# Weighing side-chain swaps in a minibinder for dynein light chain

The target is dynein light chain from Ascaridoidea: MSGLSSEVTLSRQPRITLRNVEMNFEQALFAQAVAKEQIIAGNTNEKAIANALKSRFDERYGRCWQCIVGSSFGSFVTHSNNHFIYFYIDDFAVLLYKSA

The starting design is a 72-residue minibinder: MIPLAPKVGGKVAAHVMVDEEEGIVYLYSLNPRVNAPRGEDVEKLGSSWIKARGKSAEELLELAREIVRAAQ

The site on the target runs from Arg15 along a strand, Ile16 to Glu22, and through a short loop into a helix bearing Phe25, Glu26, Ala28, Leu29 and Gln32. All structures and binding effects here come from a model's calculations, not from measurement. Each mutant is made from, and compared with, the incumbent, the best design so far.

## 1. L45P

Problem: Binder Leu45 lies against target Leu18 and Arg19 and shares a backbone hydrogen bond with Val21. What does proline do in this strand?

Solution: The mutant is predicted to bind more weakly, and the swap is dropped. No reliable pose emerges, but losing both leucine's side chain and its backbone NH probably spoils the fit.

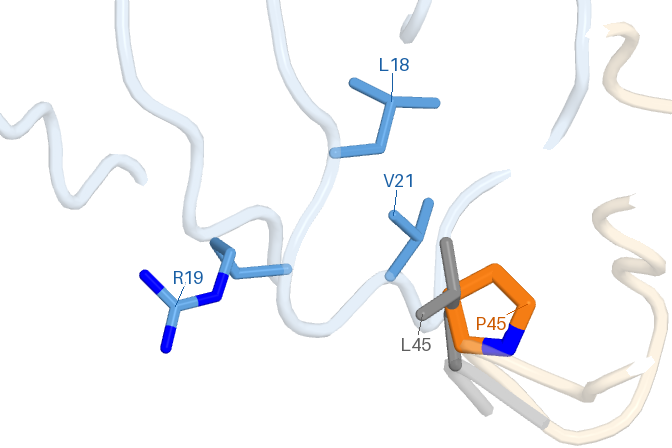
L45P, with the old side chain gray, the new one orange, and target Leu18, Arg19 and Val21 blue. These views use one predicted model apiece and draw its polar contacts as dashes; a bond that most other predictions lack is treated as absent in the text.

## 2. H15R

Problem: His15, on a binder strand, touches target Phe25. How does arginine compare?

Solution: This mutant is more likely to bind, by the model, and becomes the incumbent. Arginine keeps the Phe25 contact and reaches target Glu26, forming a salt bridge that likely explains the gain. Binder Met17 also picks up target Ala28.

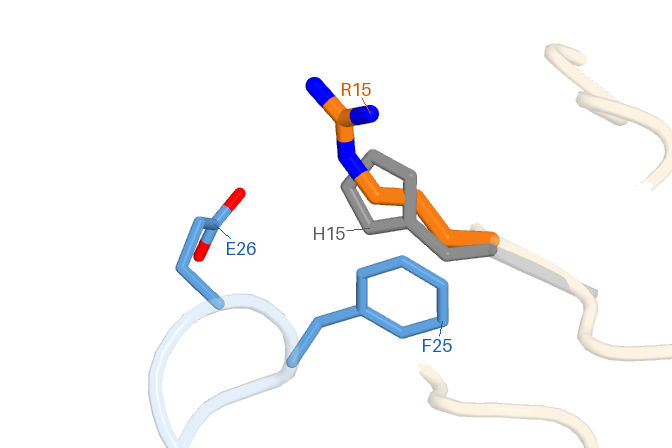
H15R beside target Phe25 and Glu26.

## 3. Y26R

Problem: The binder's strand residue Tyr26 rests on target Leu18 and hydrogen-bonds to its backbone. What happens with arginine?

Solution: It is expected to be a far weaker binder, so tyrosine stays. The model cannot place it with confidence; a flexible, charged chain presumably replaces the ring poorly beside leucine.

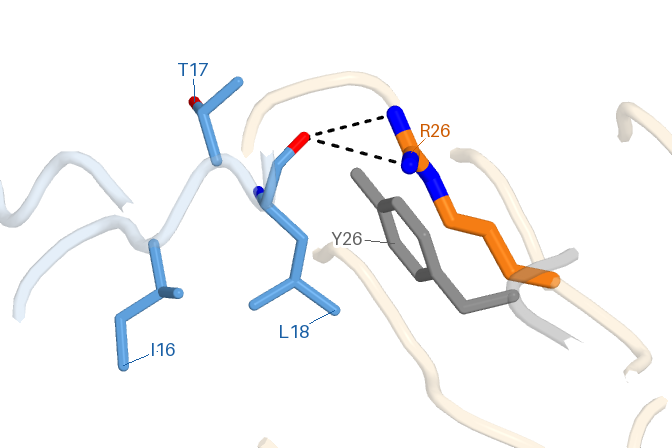
Y26R near target Ile16, Thr17 and Leu18.

## 4. Y28K

Problem: On the same binder strand, Tyr28 contacts target Asn24 and Phe25. How does lysine fare?

Solution: The score is about level, and the incumbent stands. Lysine loses Asn24 but still meets Phe25, suggesting that its hydrocarbon stem is enough here.

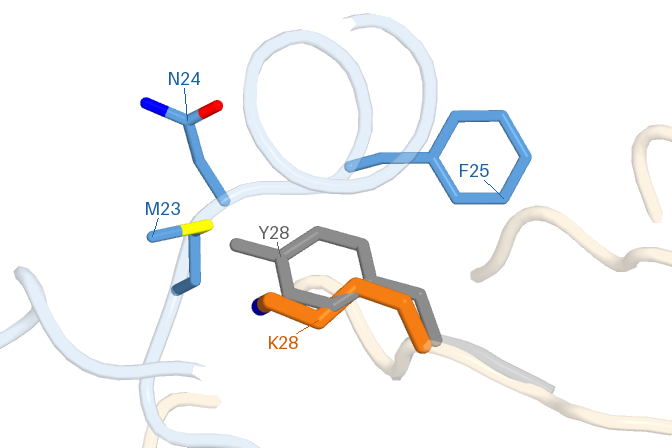
Y28K with target Met23, Asn24 and Phe25.

## 5. D19P

Problem: Binder Asp19, a strand residue, only grazes target Arg15 and Ile16. What follows from a proline?

Solution: Predicted binding hardly changes, and the swap is not kept. The pose shifts, with proline brushing Ile16. Binder Glu22 loses target Arg15, binder Glu20 gains target Gln13, and binder Met17 trades target Ala28 for Leu18. These changes may cancel out.

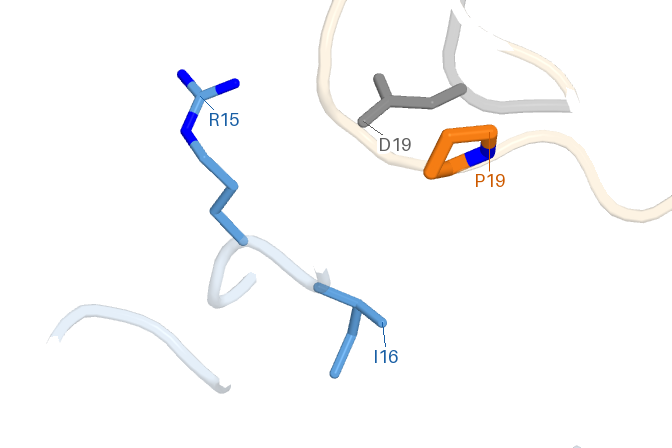
D19P next to target Arg15 and Ile16.

## 6. W49G

Problem: From a binder strand, Trp49 touches target Leu18, Val21, Phe25 and Ala28 and hydrogen-bonds to the Met23 backbone. What is the effect of glycine?

Solution: The mutant is far inferior by the score and is discarded. It has no dependable pose, probably because nothing now fills the nonpolar space between the target's strand and helix.

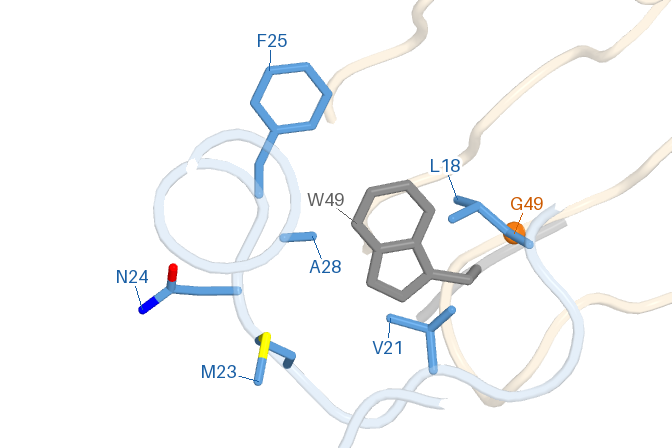
W49G laid onto the earlier design's pose, with target Leu18, Val21, Met23, Phe25 and Ala28.

## 7. P6I

Problem: Pro6, in the binder's first strand, makes no lasting target contact. How does isoleucine perform?

Solution: The mutant is predicted to bind far more tightly and takes over as incumbent. Isoleucine has no lasting contact either, so contacts do not explain the gain. It may steady the fold, since it suits strands better than proline does.

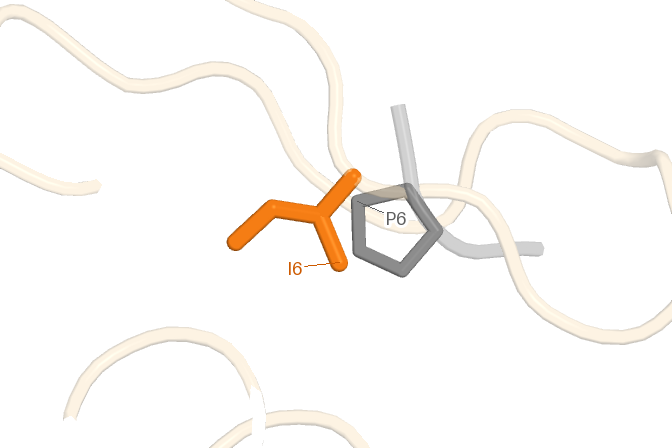
P6I with the old binder laid onto the new pose and no target residue close enough to draw.

## 8. Y26E

Problem: Binder Tyr26 meets both the side chain and the backbone of target Leu18. What does glutamate do there?

Solution: It is much less likely to bind, by the model, and is set aside. Glutamate touches Leu18 but loses the hydrogen bond. Binder Met1 leaves target Ile16, while the binder's Leu45 backbone gains a bond to target Asn20. Both charges fare badly here, suggesting a need for tyrosine's neutral ring and hydroxyl.

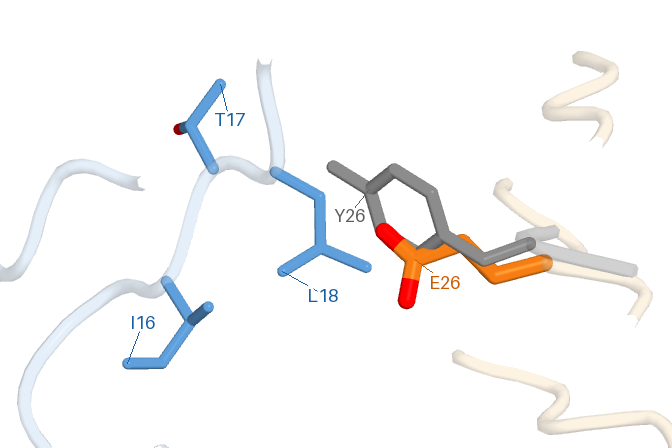
Y26E alongside target Ile16, Thr17 and Leu18.

## 9. M1L

Problem: Met1, at the binder's tip, leans on target Ile16. What changes with leucine?

Solution: Expected binding is about the same, so methionine remains. Leucine keeps Ile16 and adds packing and a backbone hydrogen bond to target Gln32. Either nonpolar chain seems to serve.

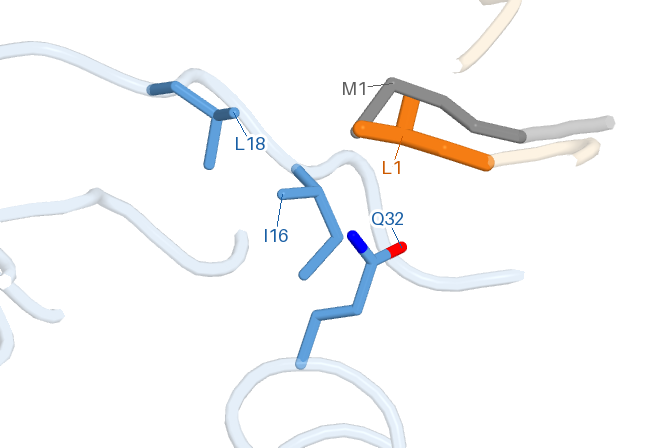
M1L with target Ile16, Leu18 and Gln32.

## 10. W49M

Problem: Binder Trp49 spans the target's strand and helix. How does methionine do in its place?

Solution: The mutant is expected to be a weaker binder, and tryptophan stays. Methionine reaches target Leu18 and Val21 but loses Phe25, Ala28 and the bond to Met23. Being nonpolar is apparently insufficient without the broad ring and its NH.

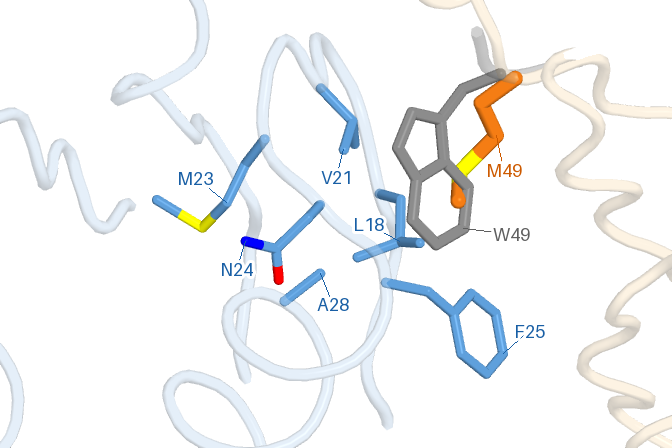
W49M among target Leu18, Val21, Met23, Phe25 and Ala28.

## 11. P37T

Problem: Pro37 sits in a binder loop without steady target contact. What comes of threonine?

Solution: This mutant is superior by the score and is the new incumbent. Threonine makes no steady contact either, leaving the gain unexplained, though the loop may settle more comfortably.

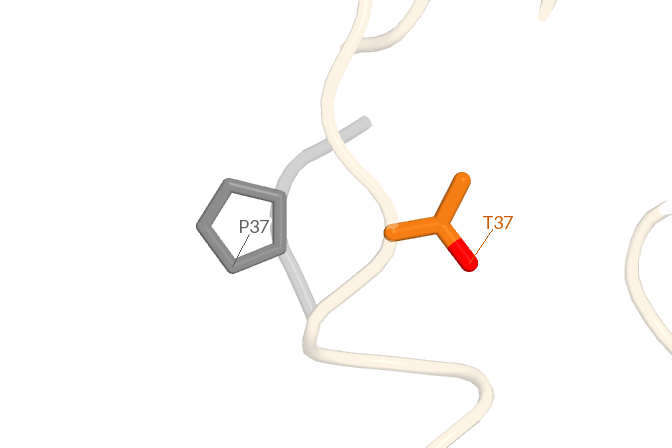
P37T, with no target residue near enough to show.

## 12. L63K

Problem: Leu63, in a binder helix, has no regular partner on the target. What does lysine change?

Solution: Binding is about as likely as before, by the model, and leucine is retained. Lysine also has no partner, which probably explains the indifference.

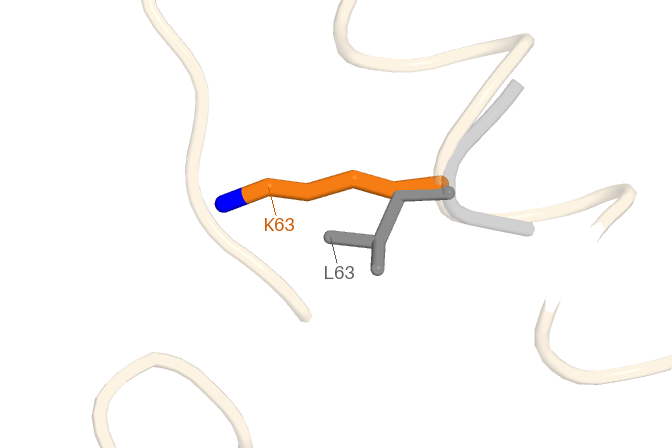
L63K, with no target residue in drawing range.

## 13. L45Y

Problem: In the incumbent, binder Leu45 contacts target Leu18 and Arg19, and its backbone bonds to Asn20 and Val21. How does tyrosine compare?

Solution: The mutant is predicted to bind far more weakly and is rejected. Tyrosine touches Val21 and bonds to the Arg19 backbone, but the original hydrogen bonds vanish. Binder Tyr26 loses its bond to target Leu18, and binder Trp49 its packing there. New links from binder Met1 to target Leu18 and binder Asp19 to target Arg15 do not compensate. The ring probably fits badly in leucine's space.

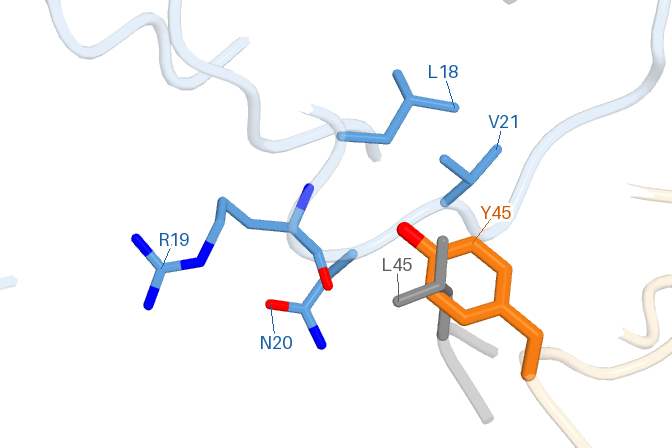
L45Y beside target Leu18, Arg19, Asn20 and Val21.

## 14. E21Y

Problem: Glu21, in a binder loop, forms a salt bridge with target Arg15. What happens with tyrosine?

Solution: The two designs roughly tie by the score, so the incumbent holds. Tyrosine makes no stable contact, suggesting that this bridge adds little.

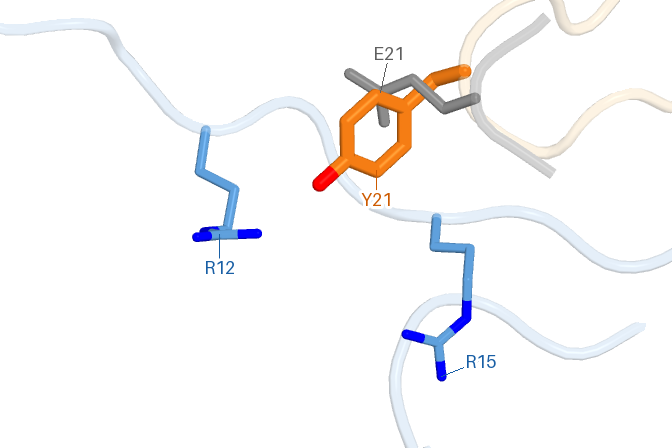
E21Y near target Arg12 and Arg15.

## 15. A14V

Problem: Binder Ala14 lies in a strand and does not consistently touch the target. How does valine fare?

Solution: Predicted binding is essentially unchanged, and alanine stays. Valine likewise makes no consistent contact, and the fold seems to tolerate it.

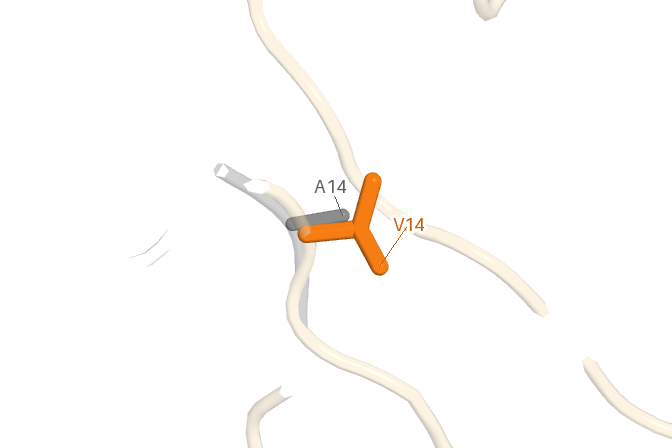
A14V, with no target residue close enough to appear.

## 16. E22W

Problem: The binder's loop residue Glu22 lies against target Arg15 and forms a salt bridge with it. What does tryptophan do?

Solution: It is expected to bind about equally well and is not adopted. The ring keeps the contact without the bridge. Packing may compensate, or neighboring binder Glu21 may supply enough charge.

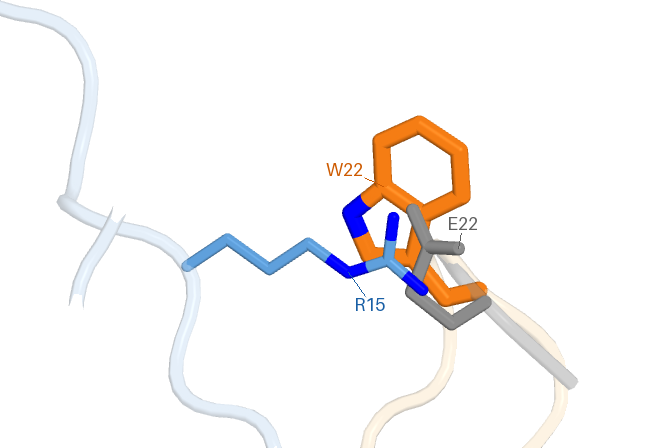
E22W next to target Arg15.

## 17. M1R

Problem: Binder Met1 touches target Ile16. What is the effect of arginine?

Solution: The mutant is less likely to bind, by the model, and is dropped. Arginine finds no steady partner, and binder Met17 loses target Ala28. Given that leucine is tolerated, Ile16 seems to prefer a nonpolar neighbor.

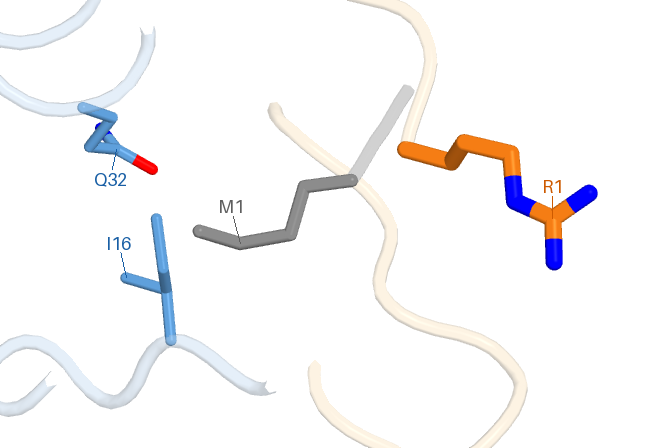
M1R with target Ile16 and Gln32.

## 18. L45Q

Problem: Binder Leu45 sits against target Leu18 and Arg19, with backbone bonds to Asn20 and Val21. How does glutamine perform?

Solution: It is far inferior by the score, so leucine remains. Glutamine keeps the Val21 bond and adds bonds to the Leu18 and Arg19 backbones, but loses the packing and the Asn20 bond. Target Leu18 gains binder Met1 and loses binder Trp49. Together with proline and tyrosine, this suggests that leucine's nonpolar shape matters more than extra hydrogen bonds.

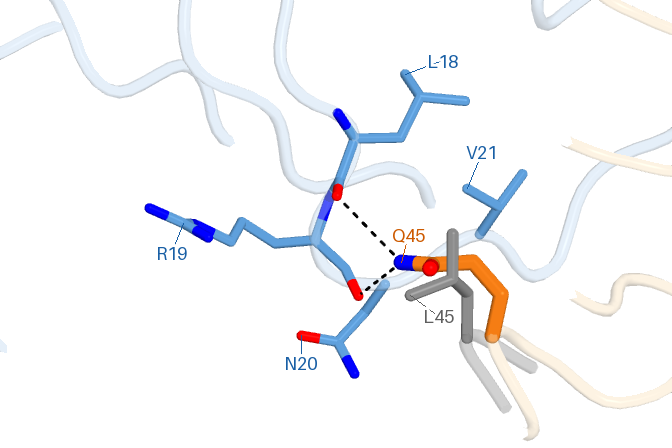
L45Q alongside target Leu18, Arg19, Asn20 and Val21.

## What this target wants

The best design carries P6I, H15R and P37T and is predicted to bind far more tightly than the start, with a confidently modelled interface: MIPLAIKVGGKVAARVMVDEEEGIVYLYSLNPRVNATRGEDVEKLGSSWIKARGKSAEELLELAREIVRAAQ

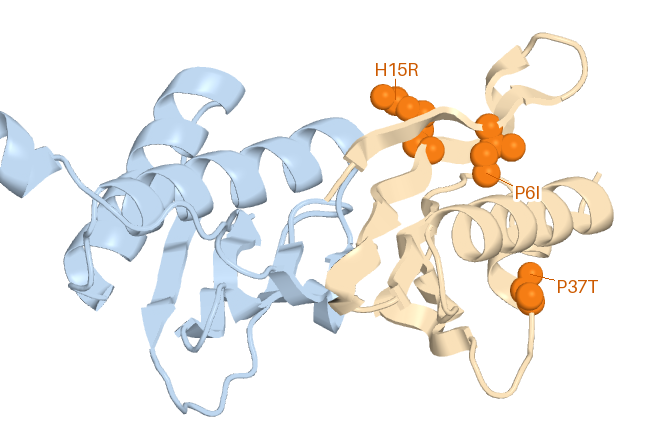
The final complex, with the target pale blue, the binder pale orange and side chains that differ from the start as orange spheres.

The predictions favor three binder residues gathered around target Leu18: tyrosine at 26 to bond with its backbone, leucine at 45 to pack and pair with the target's strand, and tryptophan at 49 to bridge strand and helix. They also favor arginine at binder position 15, facing target Phe25 and Glu26, and a nonpolar residue at position 1 for target Ile16. Away from the contacts, isoleucine at 6 and threonine at 37 are preferred to proline.

Binder positions 14, 19, 21, 22, 28 and 63 each tolerate the one swap tried. The predictions argue against charge at 26, arginine at 1, smaller side chains at 49, and proline, tyrosine or glutamine at 45.